# Recognizing the strands and helices of a HicB-like antitoxin

A surface that mixes greasy side chains with acids, amides and exposed backbone poses a double problem: a binder must cover the nonpolar patches without leaving buried polar groups unpaired. Such a surface, built from strands, helices and loops, is presented by a HicB-like antitoxin domain-containing protein from Providencia. The binder here is a nanobody. All structures and outcomes described are computed predictions, plausible but untested by experiment.

Target sequence: MFTYPVKLEKDKATGMYVASCRDLPLMNSVGDSIQCTLQESIHGLVTAVSIEIDEGRTIPSGSKIKNGEYAIPLPEWVATKASLHNAMIESGLQNTE

Starting nanobody: QVQLVESGGGLVQPGGSLRLSCVASGFTVSYYIMNWFRQAPGKEREFVAGVAGGSSYTYYADSVKGRFTVSRDDAKNTVYLQMNSLKPEDTGVYYCKRLGYQKEEDLWGQGTQVTVSS

The predicted pose of the binder on its target:
């Protein structure tokens, strides 16, 4: 449910890989290799989800992976927090507490 | 509205140090990848150092590794560049850049002059 498509692009100006997620506009990460950038992408996803929760927005399910994308799951404790948050929104108990 | 303002540049002797500041307004600096670039007269703008959004991951151009340190103070919404062991080739205008999630959201500061000269 909370596994996200992460796209990596090489930034010509810096020589680094930059990750983004089309389901989470606030998600970014950076690294000096594909593997490093994917490891940093877990932090990027957690941060993006945390911001969306704080702003009271529904956390979207991850879209189906496309060619060249990587499937990166949220850590279990974040996925649980996201599920609870979405359930509170759906029931009309918004994240105003 | 949104802007980046660099400061802390100046004239310094070789071997000296300077600390540059980049104060962000209108957005939260820790949400974005933030880079330092520099431009010497007659040259293209070149990457110096960067810090990742949402983490403490930092990265550097080879020419500055071990001499420069980039950092971020979230409470002050500010990115810093500590420059040690300065050389004449470090002379230039230093720019702070916010890397946008989309290219149209890239944001540059006005720059601050650093001059390393005897």
């Amino acid at each position: 449910m909370f596994t996200y498509p992460v796209k990596l692009e090489k930034d010509k100006a810096t020589g680094m890989y930059v990750a983004s997620c089309r389901d989470l506009p606030l998600m970014n990460s950076v690294g000096d290799s594909i593997q490093c950038t994917l490891q940093e992408s877990i932090h990027g996803l957690v941060t993006a989800v945390s911001i969306e929760i704080d702003e009271g927005r529904t956390i979207p399910s991850g879209s189906k992976i496309k060619n060249g994308e990587y499937a990166i799951p949220l850590p279990e404790w974040v996925a649980t927090k996201a599920s609870l948050h979405n359930a509170m929104i759906e029931s009309g108990l918004q994240n105003t507490e | 509205q949104v802007q980046l303002v660099e400061s802390g540049g100046g004239l310094v002797q070789p071997g000296g140090s300077l600390r540059l500041s980049c104060v962000a307004s209108g957005f939260t600096v820790s949400y974005y990848i933030m880079n330092w670039f520099r431009q010497a007269p007659g040259k293209e703008r070149e990457f110096v150092a960067g810090v990742a959004g949402g983490s403490s991951y930092t990265y550097y151009a080879d020419s500055v590794k071990g001499r420069f340190t980039v950092s971020r103070d979230d409470a002050k919404n500010t990115v810093y560049l500590q420059m040690n062991s300065l050389k004449p080739e470090d002379t230039g205008v230093y720019y702070c850049k916010r890397l946008g999630y989309q290219k149209e959201e890239d944001l540059w500061g006005q720059g601050t002059q650093v001059t390393v000269s005897s």

Residues are numbered sequentially along each chain, not by an antibody scheme. Every substitution is in the binder, and each mutant is built on and compared with the reference, the best design up to that point.

## The surface around the target's Asn28 and Val30

The Ile33Asn, Leu99Arg mutant is predicted to be about neutral for affinity. In CDR1, Ile33 rests on the target's Asn28, Ser29 and Val30, whereas asparagine only grazes Asn28 and Val30. In CDR3, Leu99 brushes the target's Val18, while the longer arginine packs against it and forms a salt bridge with the target's Asp11. The binder's Gln102 also gains a hydrogen bond to the backbone of the target's Cys21. These gains may offset the lost packing, and the starting design remains the reference.

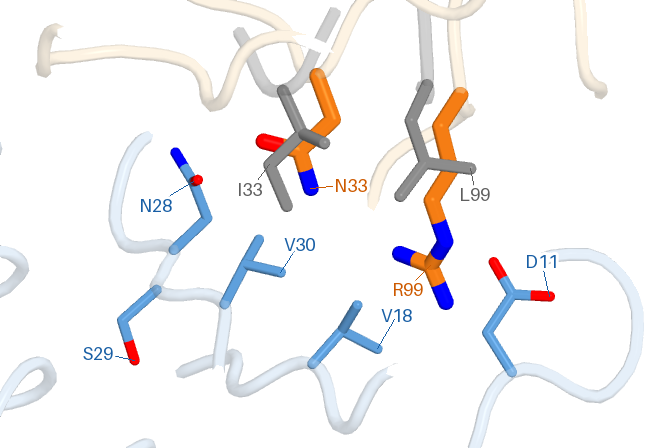
Ile33Asn and Leu99Arg beside the target's Asp11, Val18, Asn28, Ser29 and Val30, with old side chains gray, new ones orange and target residues blue. Only one of the repeated predictions is pictured each time, with dashes for its possible hydrogen bonds; the description keeps to bonds found in a majority of the models.

With Tyr31Asp and Ala52Thr, predicted binding falls steeply. Tyr31 of CDR1 normally lies against the target's helical Ile51, and Ala52 of CDR2 just reaches the target's Val30. The mutant has no reliable modelled placement. A short carboxylate is a poor substitute for a ring against isoleucine, but the threonine may contribute too.

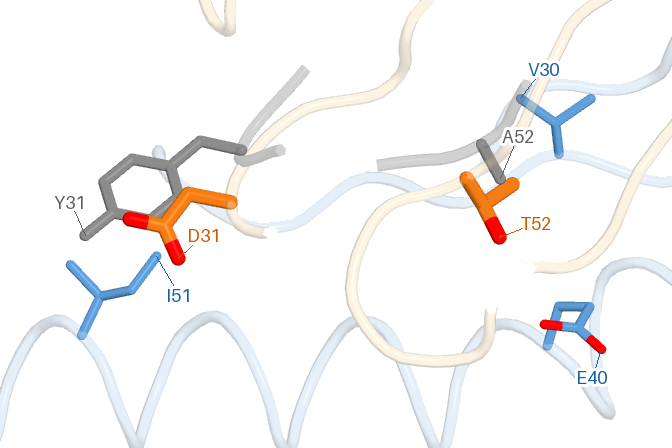
Tyr31Asp and Ala52Thr with the target's Val30, Glu40 and Ile51.

The mutant bearing Gly53Ser and Gln102Ile is predicted to bind more strongly than the reference. Neither original residue holds a steady contact. Ser53 in CDR2 now hydrogen-bonds to the backbone of the target's Asn28, and Ile102 in CDR3 lightly meets the target's Pro25. The new hydrogen bond is a plausible source of the gain, although the two effects cannot be separated. Both substitutions enter the reference.

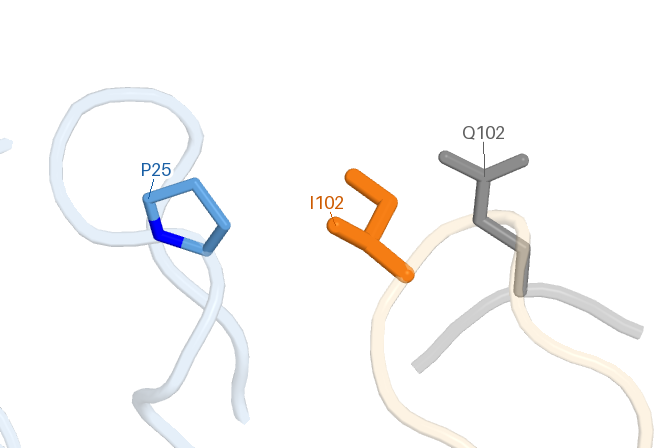
Gln102Ile next to the target's Pro25.

## The target's helices and neighboring strand

For Tyr31Phe with Tyr57Met, the prediction is greatly weakened binding. Phe31 keeps the contact with the target's Ile51. The visible loss is in CDR2, where Tyr57 spans the target's Met16, Val30, Gly31, Cys36 and Glu40 and hydrogen-bonds to the backbone of its Asp32. Methionine retains only Val30 and Glu40. A flexible thioether probably cannot replace a broad ring bridging strand and helix, though a cost at position 31 is not excluded.

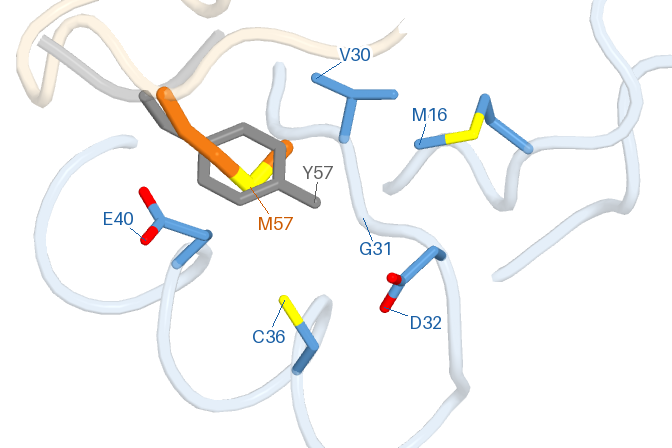
Tyr57Met among the target's Met16, Val30, Gly31, Asp32, Cys36 and Glu40.

Carrying Tyr31Asn and Gly100Ala, the binder is impaired in predicted binding. Asn31 still lies on the target's Ile51, and Ala100 in CDR3 skims the target's Asn28 as glycine does. The contacts therefore explain little; a small amide may simply cover isoleucine less well than a ring. The reference stands.

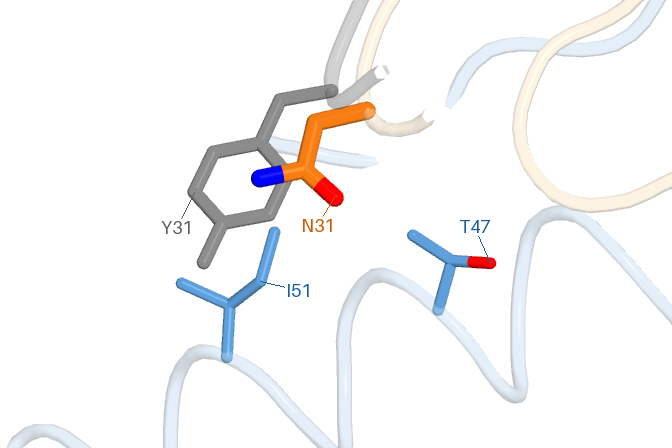
Tyr31Asn near the target's Thr47 and Ile51.

## The CDR2 and CDR3 loops

Together, Ala52Leu and Ile102Phe are computed to reduce affinity sharply. Both enlarge residues that make only glancing contact, Ala52 with the target's Val30 and Ile102 with its Pro25, and no convincing complex emerges. One or both side chains may be too large: a light contact does not guarantee spare room.

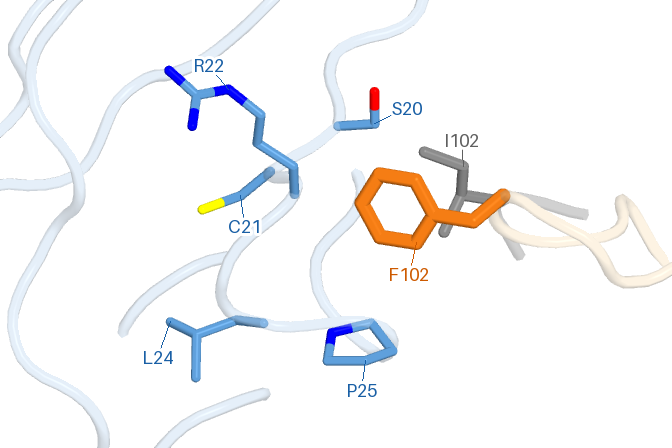
Ile102Phe beside the target's Ser20, Cys21, Arg22, Leu24 and Pro25.

When Ser30Arg and Gly54Ser are introduced, predicted binding goes up. Position 30 in CDR1 has no steady contact before or after, and Ser54 in CDR2 gives up glycine's faint touch on the target's Thr47. The gains lie elsewhere, around the target's Asn28, which now hydrogen-bonds with the binder's Tyr31 backbone, Ser53 and Tyr101. Ser53 loses its earlier bond to that residue's backbone, while the binder's Ile33 and Tyr57 leave the target's Ser29 and Cys36, respectively. The substitutions may act indirectly, by resettling the loops around an amide that both donates and accepts hydrogen bonds. This mutant becomes the reference.

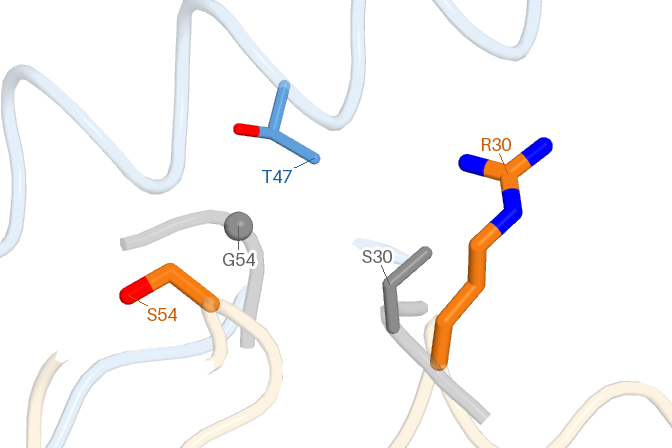
Gly54Ser and Ser30Arg, shown with the target's Thr47.

The Tyr57Phe, Ile102Pro mutant is expected to bind more weakly than the reference. Without its hydroxyl, residue 57 still covers the target's Val30 and Gly31 but loses Met16 and the hydrogen bond to the Asp32 backbone. Ile102 by now sits on the target's Ser20 and Cys21, and proline keeps only Ser20. The binder's Tyr101 gains packing on the target's Leu26, apparently too little to compensate.

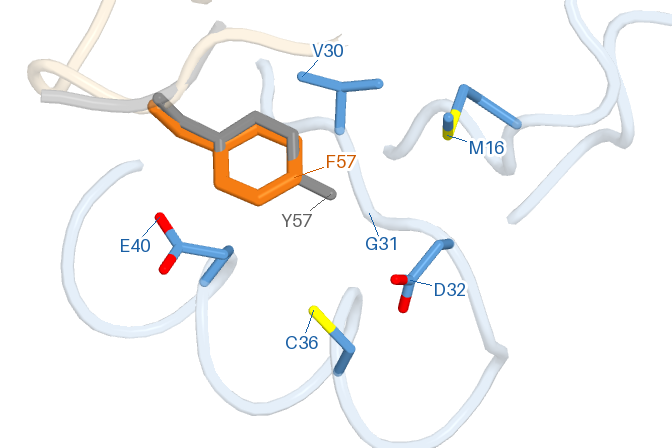
Tyr57Phe with the target's Met16, Val30, Gly31, Asp32, Cys36 and Glu40.

## Side chains flanking the target's Asn28

For Tyr31Val with Ile33Tyr, the model calls binding severely weakened. In the reference, Tyr31 covers the target's Leu26 and Ile51 and bonds through its backbone to Asn28, while Ile33 fits against the target's Asn28 and Val30. The mutant finds no dependable binding position. Valine may be too short for the first site, tyrosine too bulky for the second, or both.

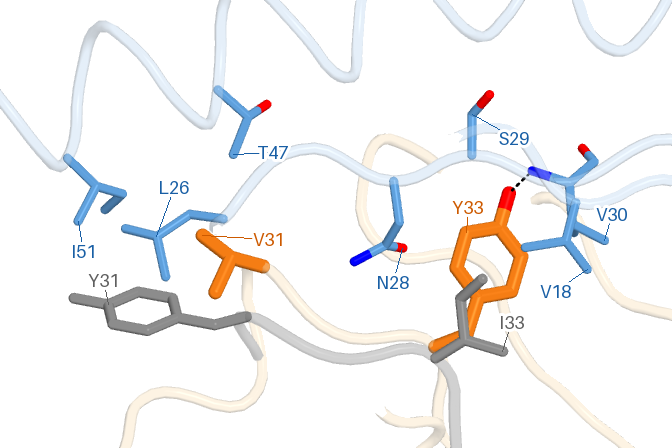
Ile33Tyr and Tyr31Val with the target's Leu26, Asn28, Val30 and Ile51.

With Ile33Val and Tyr101Leu, the binder is heavily impaired in predicted binding. The shorter Val33 loses the target's Val30 and scarcely reaches its Asn28. Leu101 in CDR3 packs on the target's Leu26 and Asn28 but cannot make tyrosine's hydrogen bond to the latter. The binder's Ile102 shifts from the target's Ser20 to Pro25, and its Tyr57 regains the target's Cys36 and Glu40. Both substitutions loosen the hold on Asn28, so this mutant alone cannot assign the loss.

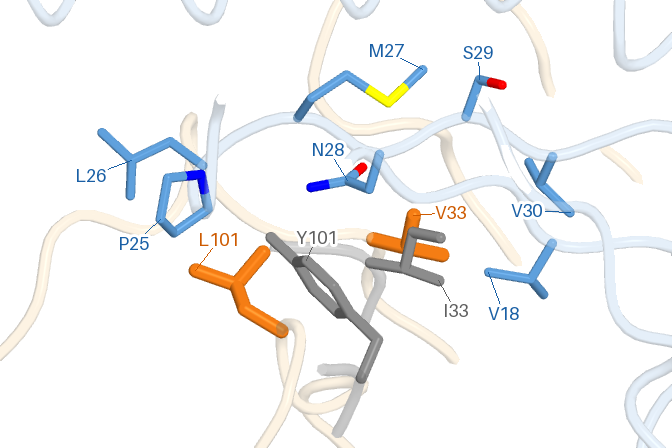
Tyr101Leu and Ile33Val near the target's Leu26, Met27, Asn28, Ser29 and Val30.

The combination of Ala52Val and Tyr101Leu is predicted to enhance affinity. Val52 packs on the target's Ser29 and Val30, where alanine hardly reaches the strand. Leu101 trades the hydrogen bond to the target's Asn28 for light contact with Val18, Ala19, Ser20, Met27 and Asn28. New hydrogen bonds join the binder's Tyr31 to the target's Glu55, the binder's Ser53 to the target's Asn28 through a backbone group, and the binder's Ser56 to the target's Glu40. Both substitutions are carried forward.

Leu101 is thus acceptable in this setting, which casts suspicion on Ile33Val in the preceding mutant. Valine may suit position 52 by being compact and wholly nonpolar, unlike threonine or the longer leucine, though each was tried with a different partner.

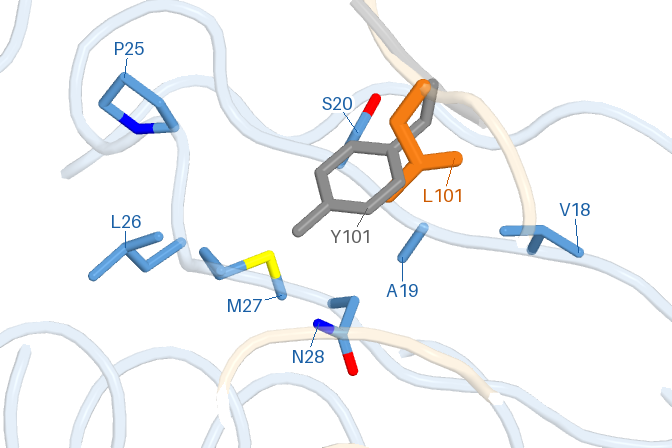
Tyr101Leu with the target's Val18, Ala19, Ser20, Met27 and Asn28.

## The span from the target's Met16 to Glu55

On making Tyr31Arg and Leu101Val, predicted binding drops dramatically. Tyr31 now combines packing on the target's Leu26 and Ile51 with hydrogen bonds to its Asn28 and Glu55, and Leu101 lightly covers the surface near the target's Val18 and Met27. Arginine could in principle pair with Glu55, but no credible complex is obtained. Loss of the flat ring, or valine's shorter reach, may be responsible.

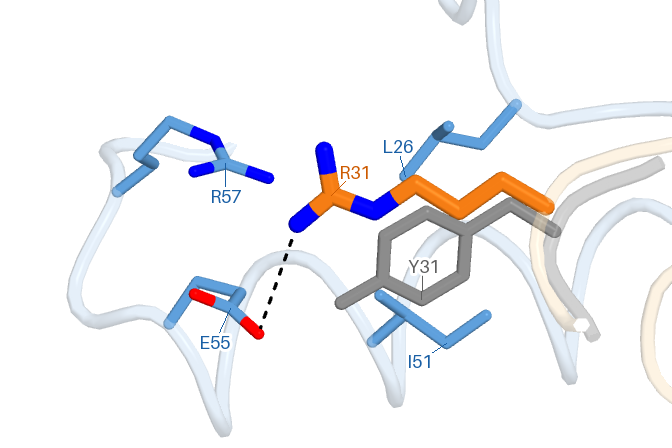
Tyr31Arg among the target's Leu26, Ile51, Glu55 and Arg57.

The Ile33Tyr, Tyr59Gln mutant is expected to bind far more weakly than the reference. It puts a large ring where Ile33 meets the target's Asn28 and Val30, and removes one in CDR2, where Tyr59 covers the target's Thr14, Met16 and Val30. The model cannot place it with confidence. Both mutants containing Tyr33 behave this way, suggesting crowding, although glutamine is also a poor match for methionine and valine.

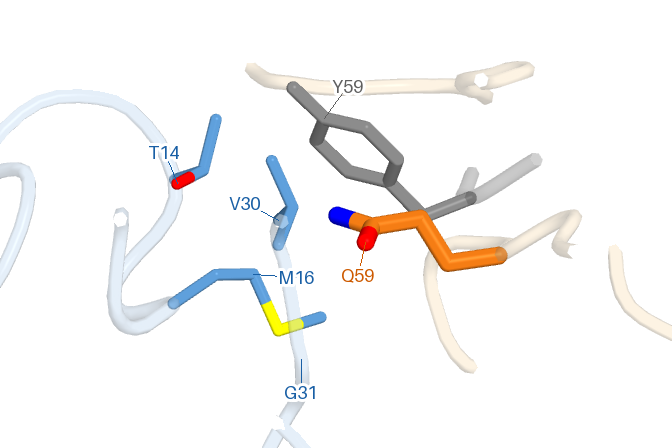
Tyr59Gln beside the target's Thr14, Met16, Val30 and Gly31.

For Arg30Asn with Ile102Thr, the predicted result is much weaker binding. Arg30 has come to graze the target's Ile51, and Ile102 rests on its Ser20; neither replacement keeps a steady contact. Although the binder's Leu101 settles onto Ser20, its Tyr31 loses the backbone bond to the target's Asn28, its Val52 leaves Ser29, and its Ser56 releases Glu40. These peripheral residues may help position the central ones.

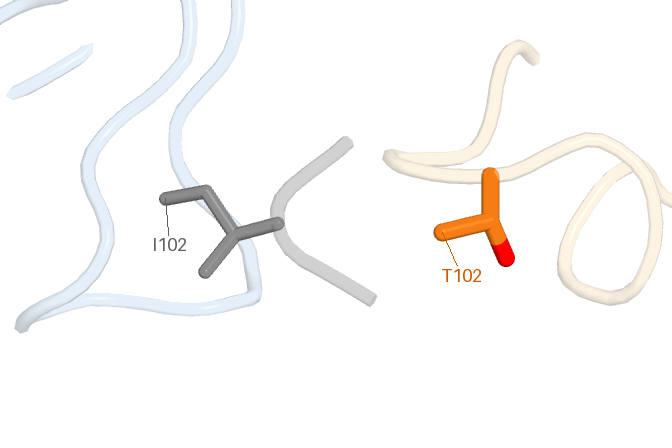
Ile102Thr, with the old binder laid onto the new pose and no target residue near enough to be drawn.

## The target's Glu40, Ile51 and Glu55

Carrying Ser56Thr and Tyr57Leu, the binder is markedly impaired in computed binding. Ser56 in CDR2 hydrogen-bonds to the target's Glu40 and lies against its His43, while threonine, despite keeping a hydroxyl, holds neither. Leu57 retains only Glu40 from tyrosine's broad footprint. The binder's Val52, Ser53 and Tyr59 also lose contacts. As with methionine, an aliphatic residue at 57 appears unable to support this loop, though threonine's extra methyl may add to the disruption.

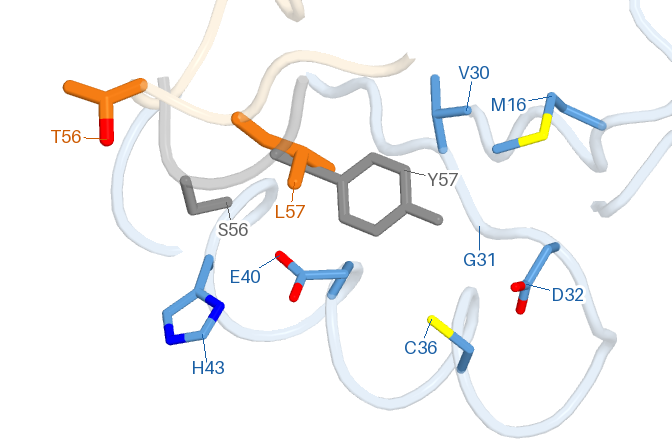
Tyr57Leu and Ser56Thr with the target's Met16, Val30, Cys36, Glu40 and His43.

Tyr31Asn combined with Leu99Pro is predicted to cause a large loss of affinity. The substitutions remove the ring linking the target's Leu26, Ile51 and Glu55, and the leucine now packed on its Val18. No trustworthy arrangement results. Asn31 accompanied a milder loss earlier, so proline may be distorting CDR3, or Tyr31 may matter more now that it reaches Glu55.

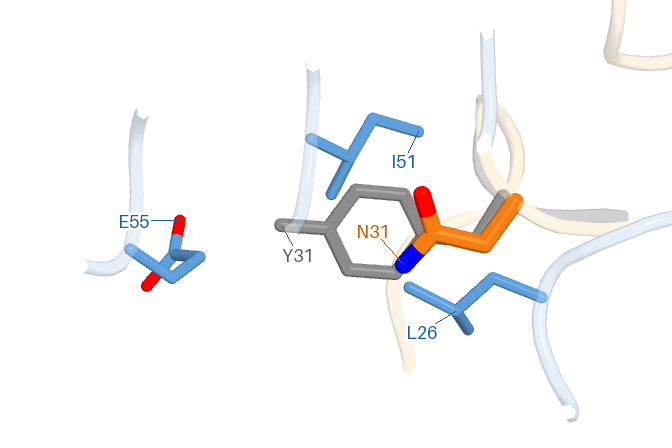
Tyr31Asn with the target's Leu26, Ile51 and Glu55.

With Tyr31Phe and Tyr32Asn, predicted binding again goes down steeply. Phe31 preserves packing on the target's Leu26 and Ile51, but lacks the hydroxyl for Glu55 and loses the backbone bond to Asn28. Its CDR1 neighbor at 32 only skims the target's Asn28 in either form. The binder's Ser56 also parts from the target's Glu40 and His43, and its Tyr59 from the target's Thr14. The missing hydroxyl is a likely cause, but Tyr32 could also be supporting the loop.

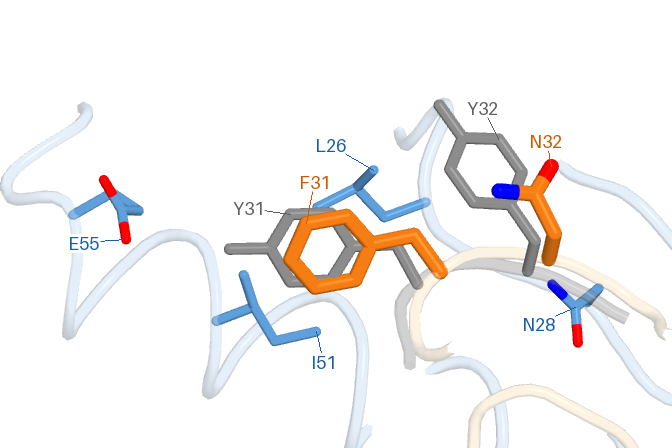
Tyr31Phe and Tyr32Asn near the target's Leu26, Asn28, Ile51 and Glu55.

## The assembled interface

The best design overall carries Ser30Arg, Ala52Val, Gly53Ser, Gly54Ser, Tyr101Leu and Gln102Ile. It is predicted to bind far better than the starting nanobody, with a confidently modelled interface.

Final nanobody: QVQLVESGGGLVQPGGSLRLSCVASGFTVRYYIMNWFRQAPGKEREFVAGVVSSSSYTYYADSVKGRFTVSRDDAKNTVYLQMNSLKPEDTGVYYCKRLGLIKEEDLWGQGTQVTVSS

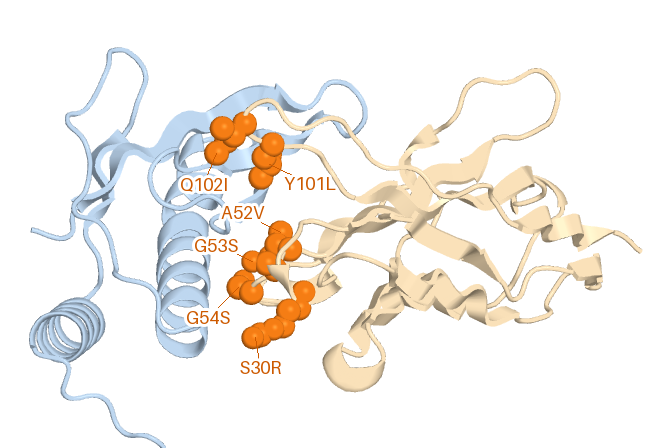
The final complex, with the target pale blue, the binder pale orange and side chains that differ from the start as orange spheres.

The predictions favor tyrosine at binder positions 31, 57 and 59. Tyr31 covers the target's Leu26 and Ile51 while bonding to Glu55, and Tyr57 and Tyr59 share the target's Met16 and Val30. Between these sites, the binder's Ile33 and Val52 supply compact nonpolar packing on Val30. Small hydroxyl residues suit the polar groups: Ser53 pairs with the target's Asn28, Ser56 pairs with its Glu40, and Ser54 lies against its His43 and Thr47. In CDR3, aliphatic residues at 99, 101 and 102 fit the target's strand from Val18 to Ser20, while the framework's Phe37 and Phe47 cover the target's Ala13 and Thr14. Arg30 is worth retaining, though its role seems indirect.

Because substitutions came in pairs, individual assignments remain inferences. On balance, the predictions disfavor replacing the contact tyrosines, even with phenylalanine at 31 or 57, placing a ring at 33 or leucine at 52, and introducing proline into CDR3.